# Editing a nanobody against a YlxP-like protein

The target is a YlxP-like protein from Atopostipes, or possibly one domain of it: MELIGIEVYIRFHYIESLKDKRRIVKSILDKTRHKYQISTAEVDYQDSLKEASLGFGMVTNNRQHAETILQKVINFIDTQSEVEIFKIEWVEA

The starting binder is a nanobody: QVQLVESGGGLVRPGGSLRLSCAASGSISNSFLNGWYRQAPGKQRELVARIGFDGNIKYADSVKGRFTISRDNAKNAVYLQMNSLKPEDTAVYYCNALRVTFGAKEYWGQGTQVTVSS

Predicted starting complex, target first:
Amino acid sequence: MELIGIEVYIRFHYIESLKDKRRIVKSILDKTRHKYQISTAEVDYQDSLKEASLGFGMVTNNRQHAETILQKVINFIDTQSEVEIFKIEWVEA
Amino acid sequence: QVQLVESGGGLVRPGGSLRLSCAASGSISNSFLNGWYRQAPGKQRELVARIGFDGNIKYADSVKGRFTISRDNAKNAVYLQMNSLKPEDTAVYYCNALRVTFGAKEYWGQGTQVTVSS
């Protein structure tokens, strides 16, 4: 059994309120959780207008498949016009 | 691992064009988000353009329609075609590569100066 995840650090552009930021974050987390059936959370910077840290994780017996899924999550986030990915950390246990 | 070297900066008049090149010492395709950032004096570095590993392209609103990012995987190069340049585009331009695979790592060039002045 392997436990693998990513922490994706994003910067927001043209955000004027924490309400708008939280809407965008919730959308990303909900869509990725439903599409990929993975664990998702906002893990840091909840009170920042400029940044967020998003966590994505899964249990697997196929590391390559899990890495492919998590790379698709990164691609999905990168397609979002409101955000810029500026750091990615892979985590495993 | 990967070294990035920018070139093509210089001084141009408003309305002019420049083509920036970023040469990589190794492969920067398929597993990288590739981008151009810029930093003007006294300001924070900002994303200008990014091309994702599957070819998805993103531009800052201030450069849409004027700048074009491209990537040549065979040459391990990323380009920024800058047209209709404005004084506001004056900055140091940095090439960036963010590896998205396991063991993610970020690479930056040393920068190339672009000055738009009448």

The site spans a target helix carrying Ile74, Asn75 and Asp78, and a strand running from Glu84 through Ile85 and Ile88 to Trp90. The binder meets it with three loops, CDR1 to CDR3, and part of its framework. Numbering is sequential along each chain rather than by an antibody scheme, and residues are the binder's unless assigned to the target.

All structures and binding outcomes here are computer predictions, not measurements. Each design is compared with the parent sequence, the best one so far.

## p.Leu33Glu and p.Leu98Trp

Problem: Leu33 (CDR1) packs against target Asp78 and Ile85, and Leu98 (CDR3) against target Ile88. A colleague expects these edits to weaken binding. Does the prediction agree?

Solution: Yes, predicted binding is far weaker, and no reliable pose emerges. Charge near target Asp78 or bulk at position 98 could be responsible.

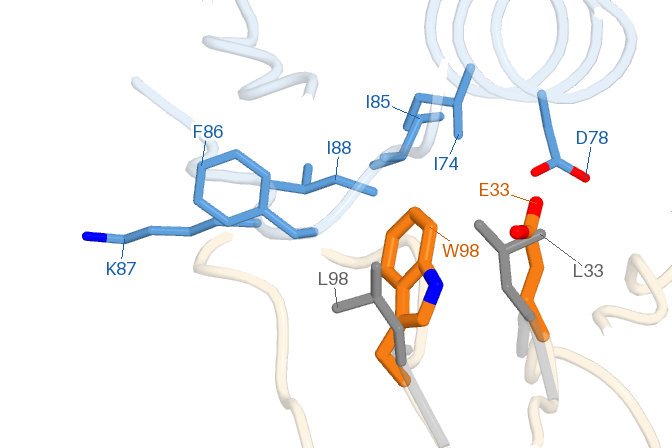
p.Leu33Glu and p.Leu98Trp overlaid on the parent's pose near target Asp78 and Ile88, with old side chains gray, new ones orange and target residues blue. Each close-up shows one of several predicted models, with close polar atoms joined by dashes; the discussion ignores those that don't recur across predictions.

## p.Phe53Asn and p.Val100His

Problem: Phe53 (CDR2) rests on target Asn75. Val100 (CDR3) touches target Ile74 and Ile88, and its backbone hydrogen-bonds to target Trp90. Do these edits enhance predicted binding?

Solution: No, it is greatly diminished, and the binder's placement becomes uncertain. Polar histidine may suit the isoleucines poorly, though neither edit is isolated.

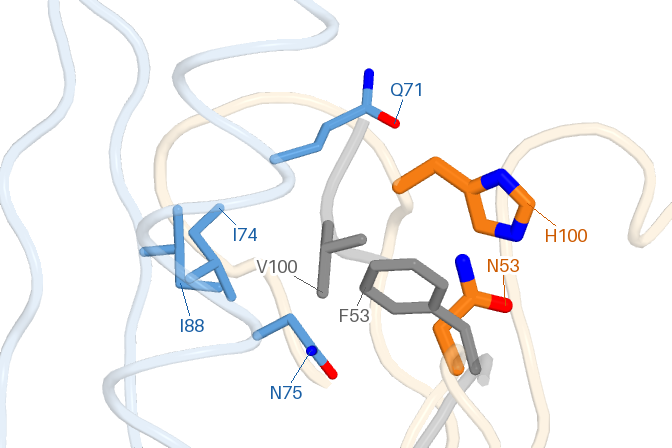
p.Phe53Asn and p.Val100His overlaid on the parent's pose near target Ile74, Asn75 and Ile88.

## p.Thr101His

Problem: Thr101 (CDR3) hydrogen-bonds through its backbone to target Trp90. If it becomes histidine, which way does predicted binding move?

Solution: Sharply downward, with no dependable pose. A backbone contact does not explain this, but a ring may crowd the loop.

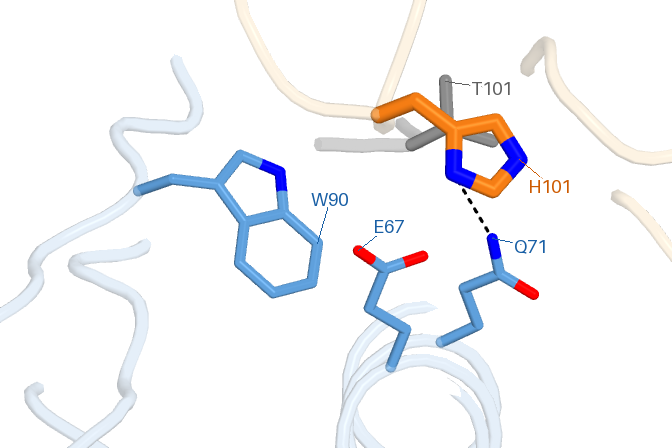
p.Thr101His beside target Glu67, Gln71 and Trp90.

## p.Phe102Pro

Problem: Phe102 (CDR3) lies against target Trp90 and Glu92. With proline here, is the binder predicted to bind more or less avidly?

Solution: More avidly, it seems, and this becomes the parent sequence. Pro102 packs against target Glu67 and Trp90, while Arg50 and Lys58 (CDR2) gain packing against target Asp78. Proline restricts the backbone and may steady the loop.

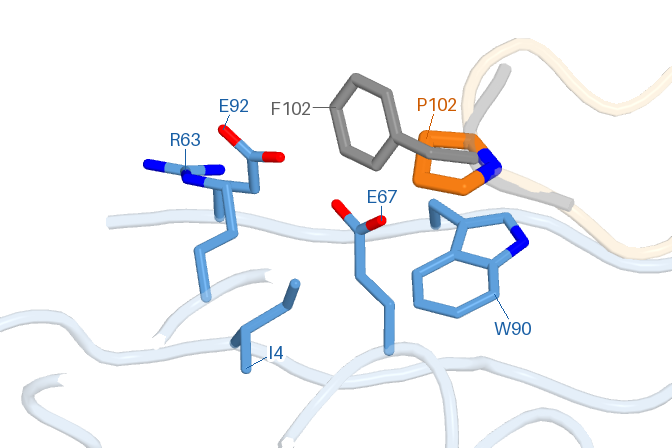
p.Phe102Pro beside target Glu67, Trp90 and Glu92.

## p.Val100Arg

Problem: Val100 sits against target Ile74 and Ile88. Would you expect arginine to loosen the binder's hold?

Solution: Yes, the modelled hold loosens greatly, leaving no trustworthy pose. A long, charged side chain probably fits this hydrophobic patch badly.

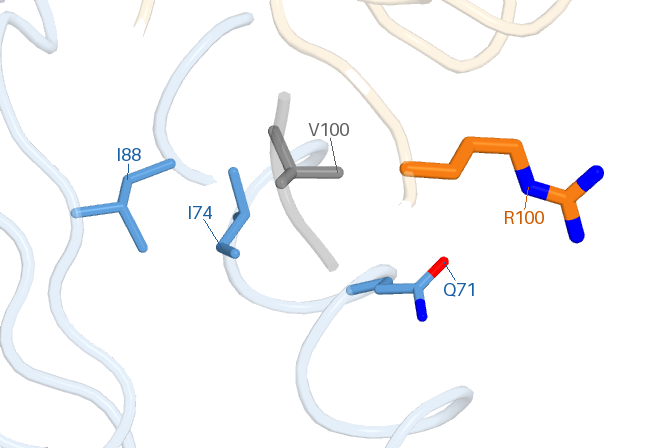
p.Val100Arg overlaid on the parent's pose near target Ile74 and Ile88.

## p.Pro102Asp

Problem: Pro102 touches target Glu67 and Trp90. Your colleague thinks aspartate would bind more poorly. Is that the prediction?

Solution: Yes, computed binding is far poorer and the pose is unresolved. Aspartate gives up a nonpolar ring and may repel target Glu67.

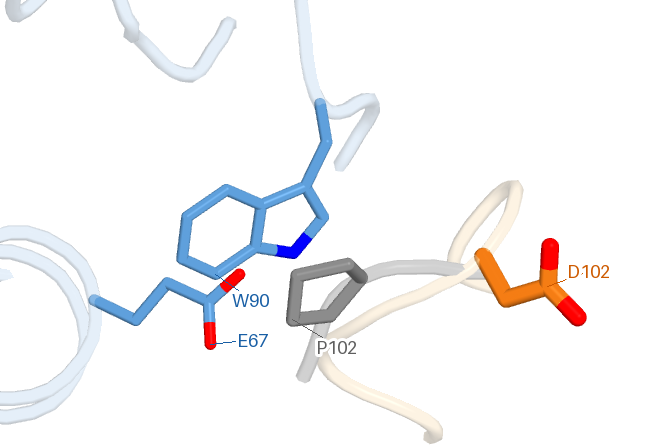
p.Pro102Asp beside target Glu67 and Trp90.

## p.Leu33Tyr and p.Pro102Ile

Problem: In the parent sequence, Leu33 contacts target Asp78, and Pro102 contacts target Glu67 and Trp90. Does this pair enhance predicted binding?

Solution: No, it falls steeply, without a credible pose. Tyrosine's hydroxyl may be hard to accommodate, or isoleucine may distort the loop; the pair cannot tell us which.

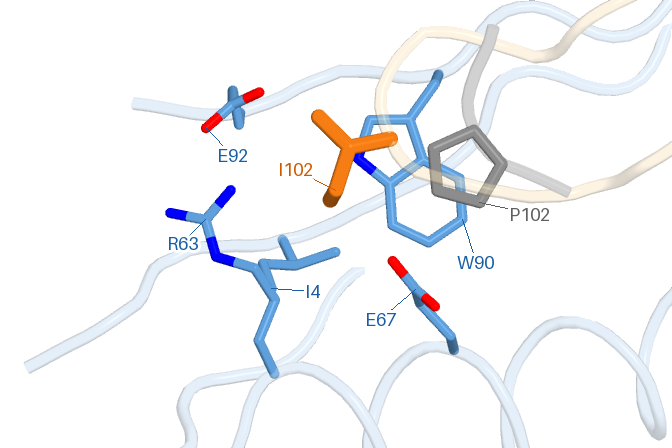
p.Pro102Ile beside target Glu67, Trp90 and Glu92.

## p.Thr101Trp

Problem: Thr101 makes its backbone bond to target Trp90. Supposing it becomes tryptophan, where does predicted binding go?

Solution: Downward, and the pose is uncertain. As with histidine, a ring seems unwelcome, although the larger one costs less, so size cannot be the whole story.

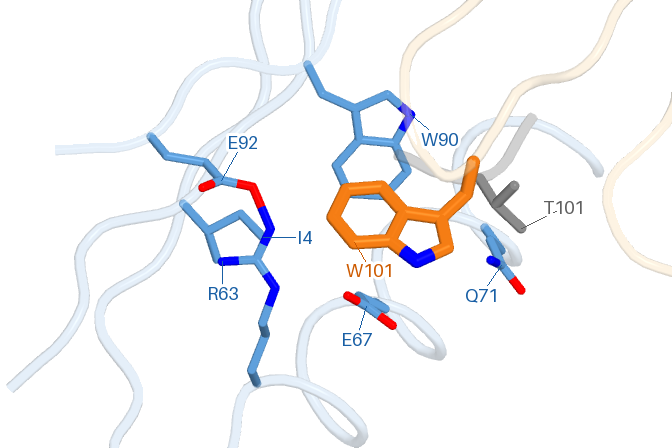
p.Thr101Trp beside target Glu67, Gln71 and Trp90.

## p.Leu98Lys

Problem: Leu98 leans on target Ile88. With lysine there, is modelled binding more or less avid?

Solution: Much less avid, with no settled pose. Lysine likely brings charge onto a nonpolar surface, close to the target's own positive Lys87.

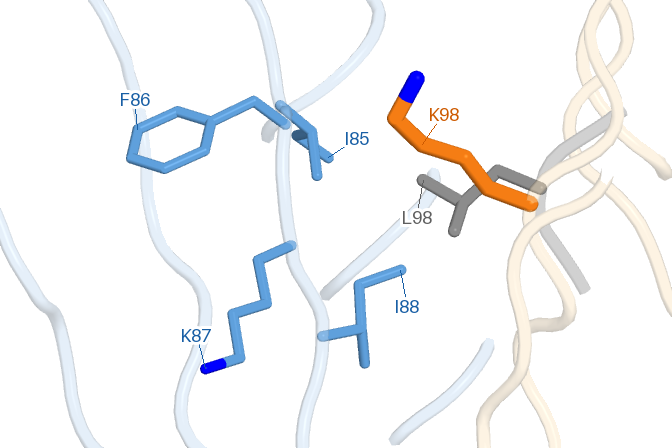
p.Leu98Lys beside target Ile85, Phe86, Lys87 and Ile88.

## p.Phe53Gly and p.Ala104Ser

Problem: Phe53 now packs against target Gln71 and Asn75, and Ala104 (CDR3) against target Ile88. Would you expect these edits to loosen the hold?

Solution: No, the predicted hold tightens, and both enter the parent sequence. Gly53 only grazes target Asn75, while Ser104 hydrogen-bonds to the backbone of target Ile88. Leu33 regains target Ile85 and Leu98 reaches target Phe86, though Val100 loses its backbone bond. The new hydroxyl, the removal of bulk, or both may help.

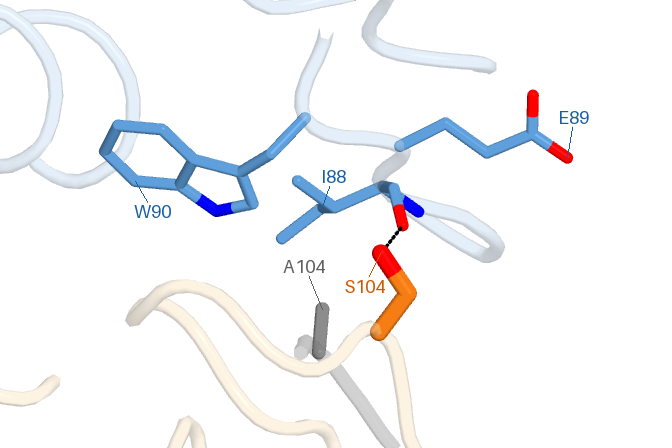
p.Ala104Ser beside target Ile88, Glu89 and Trp90.

## p.Leu33Phe

Problem: Leu33 touches target Asp78 and Ile85. Is phenylalanine predicted to bind more poorly, as your colleague suspects?

Solution: No, predicted binding is comparable, and leucine stays. Phe33 adds target Ile74, Val100 recovers its backbone bond, and Ser104 packs against target Ile88. However, Arg50 and Leu98 stop packing against target Asp78 and Ile88, respectively, so gains and losses may cancel.

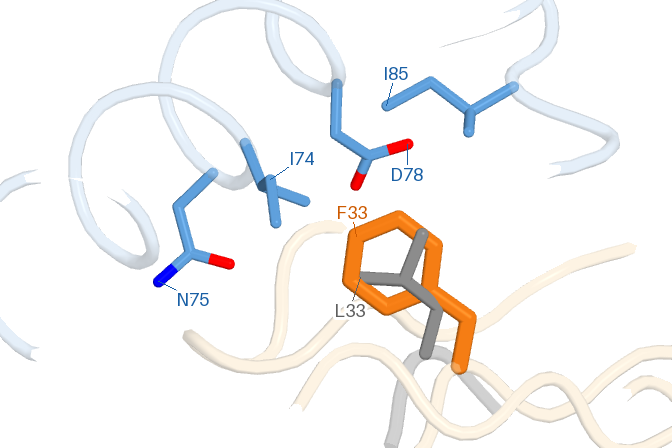
p.Leu33Phe beside target Ile74, Asp78 and Ile85.

## p.Leu33His and p.Glu106Arg

Problem: Leu33 meets target Asp78 and Ile85, while Glu106 (CDR3) just brushes target Phe86. Do these edits enhance computed binding?

Solution: No, it is severely diminished, and no pose is convincing. Since phenylalanine is tolerated, histidine's polarity is a likelier problem than its size, but Arg106 may also contribute.

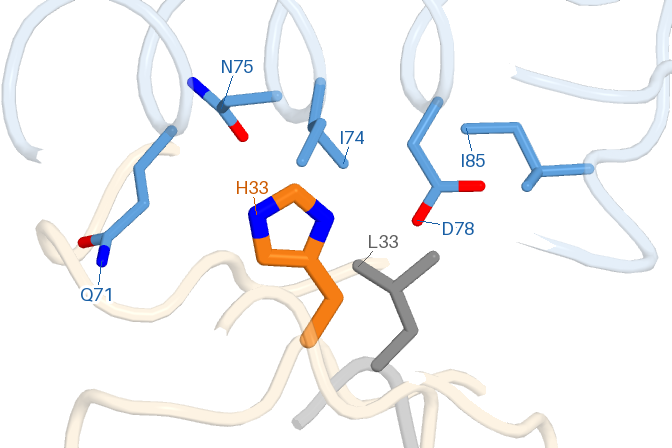
p.Leu33His beside target Ile74, Asp78 and Ile85.

## p.Val100Ile

Problem: Val100 contacts target Ile74 and Ile88. If the parent sequence acquires isoleucine here, which way does predicted binding move?

Solution: Strongly upward, so Ile100 is carried forward. It keeps both contacts, adds target Gln71 and restores the backbone bond to target Trp90. Gly53's backbone now bonds to target Asn75, and Ser104 packs against target Ile88. One extra carbon probably fills the patch better while keeping it nonpolar.

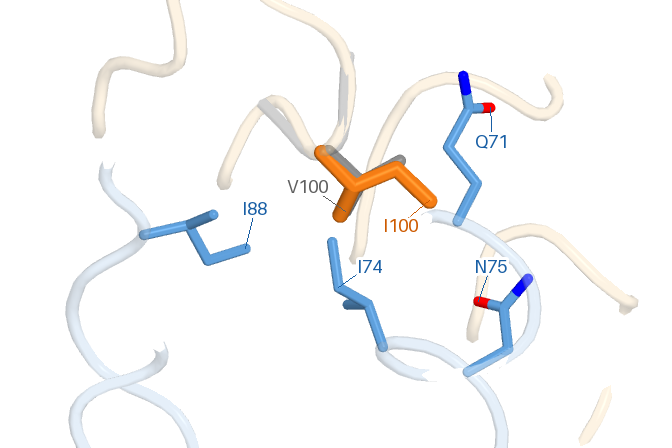
p.Val100Ile beside target Gln71, Ile74 and Ile88.

## p.Asn34Thr and p.Glu106Asn

Problem: Asn34 (CDR1) has no lasting target contact, and Glu106 hardly reaches target Phe86. After these edits, is predicted binding more or less avid?

Solution: More avid, and the parent sequence takes both. Thr34 also lacks a steady contact, while Asn106 hydrogen-bonds to the backbone of target Phe86. That bond, the removal of a negative charge or an indirect effect of Thr34 could each contribute.

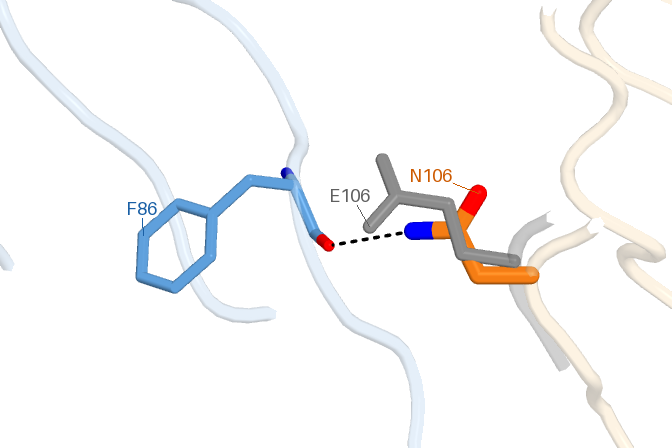
p.Glu106Asn beside target Phe86.

## p.Leu33Arg

Problem: Leu33 now packs against target Ile74, Asp78 and Ile85. Would you expect arginine to loosen the hold?

Solution: Yes, the predicted hold is far looser. Arg33 forms salt bridges with target Asp78 and Glu84 and bonds to the backbone of target Ile85, but leucine's packing disappears. Arg50 trades its bond to target Ile85 for other polar contacts, Gly53 loses its bond, and framework Leu47 leaves target Glu84. The added charge pairs apparently cannot repay these losses.

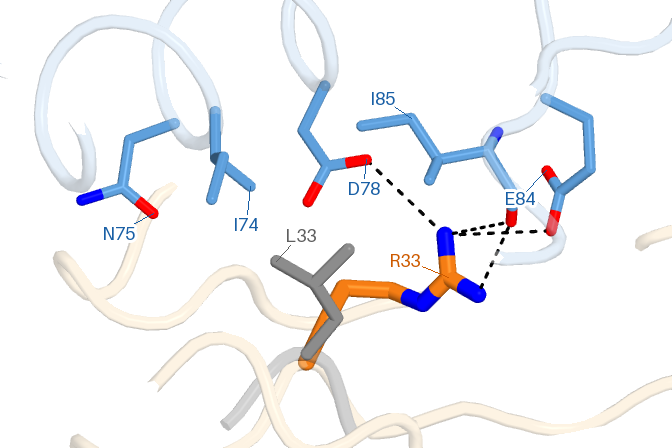
p.Leu33Arg beside target Asp78, Glu84 and Ile85.

## p.Leu33Val

Problem: Leu33 spans target Ile74, Asp78 and Ile85. Your colleague expects valine to bind more poorly. Does the prediction concur?

Solution: Yes, modelled binding is much poorer. Val33 touches only target Asp78. Arg50 loses its salt bridge to target Asp78 and its bond to target Ile85, and Leu47 leaves target Glu84. Valine seems too short to reach the isoleucines.

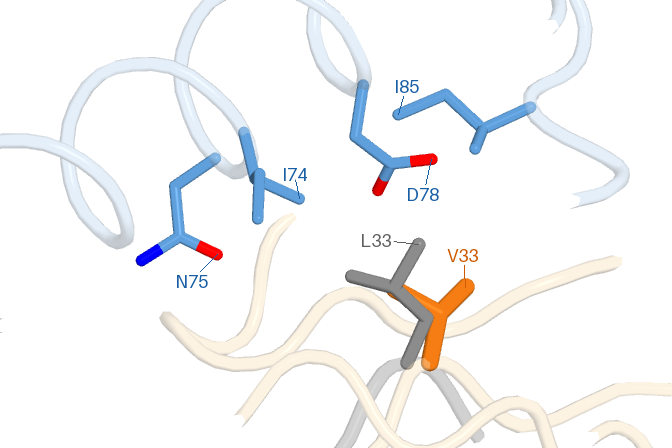
p.Leu33Val beside target Ile74, Asp78 and Ile85.

## p.Asn106Ser

Problem: Asn106 hydrogen-bonds to the backbone of target Phe86. Does serine enhance predicted binding?

Solution: No, it is essentially unaltered, and asparagine stays. Ser106 makes no persistent contact, suggesting that this bond matters little and may not explain the earlier gain.

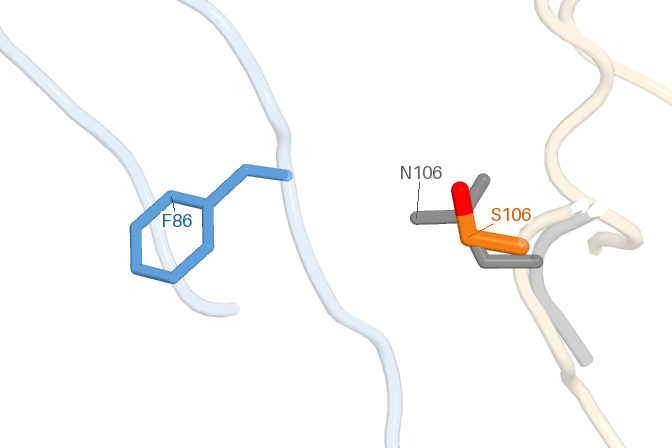
p.Asn106Ser beside target Phe86.

## p.Leu33Glu

Problem: Leu33 lies against target Ile74, Asp78 and Ile85. If glutamate is the only edit, which way does predicted binding move?

Solution: Far downward, with no reliable pose. Glutamate probably sacrifices hydrophobic packing and repels target Asp78. Since it is so costly alone here, the first design says little about tryptophan at 98.

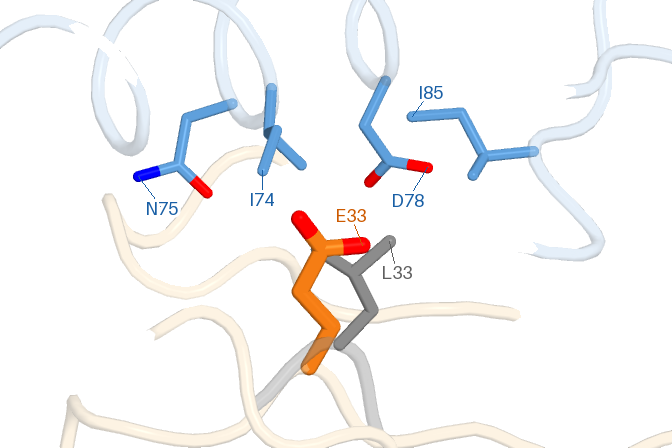
p.Leu33Glu overlaid on the parent's pose near target Ile74, Asp78 and Ile85.

## p.Arg50Lys and p.Thr101Ala

Problem: Arg50 forms a salt bridge with target Asp78 and bonds to the backbone of target Ile85. Thr101's backbone bonds to target Trp90. After these edits, is predicted binding more or less avid?

Solution: Far less avid, so neither is kept. Lys50 and Ala101 preserve all those interactions, and only Leu47's packing against target Glu84 is lost. The contacts do not explain so large a drop, and neither edit can be singled out.

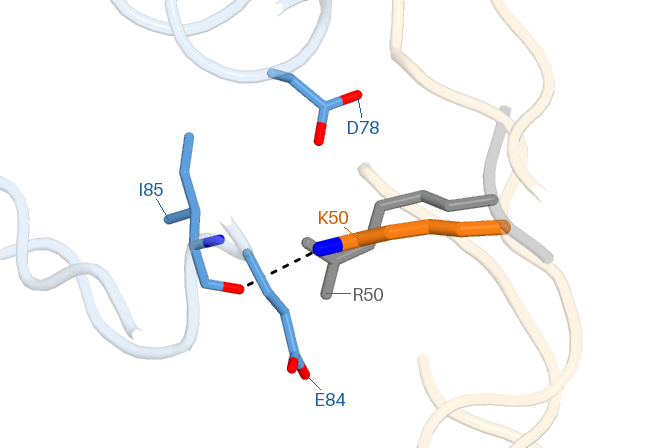
p.Arg50Lys beside target Asp78, Glu84 and Ile85.

## The resulting design

The best design overall carries p.Asn34Thr, p.Phe53Gly, p.Val100Ile, p.Phe102Pro, p.Ala104Ser and p.Glu106Asn. It has a confidently modelled interface and is predicted to bind far better than the starting nanobody.

Its sequence is: QVQLVESGGGLVRPGGSLRLSCAASGSISNSFLTGWYRQAPGKQRELVARIGGDGNIKYADSVKGRFTISRDNAKNAVYLQMNSLKPEDTAVYYCNALRITPGSKNYWGQGTQVTVSS

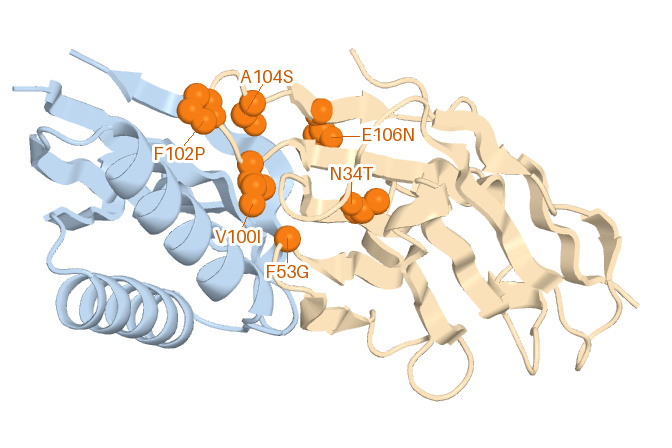
The whole final complex, with the target pale blue, the binder pale orange and side chains that differ from the start as orange spheres.

## What this target wants

The predictions favor well-fitted hydrophobic side chains over target Ile74, Ile85 and Ile88: leucine or phenylalanine at binder position 33, leucine at 98 and isoleucine at 100. Beside target Trp90, they favor proline at 102 and keeping threonine at 101.

Polar contacts surround this core. Arg50 and Lys58 pair with target Asp78, and framework Tyr37 bonds to target Glu84. Glycine at 53 and serine at 104 are favored as a pair, while 106 accepts either asparagine or serine.

The predictions disfavor charge at 33, 98 or 100, aspartate at 102, the rings tried at 101, and shortening 33 to valine. Within the hydrophobic core, they favor a close nonpolar fit even over additional salt bridges.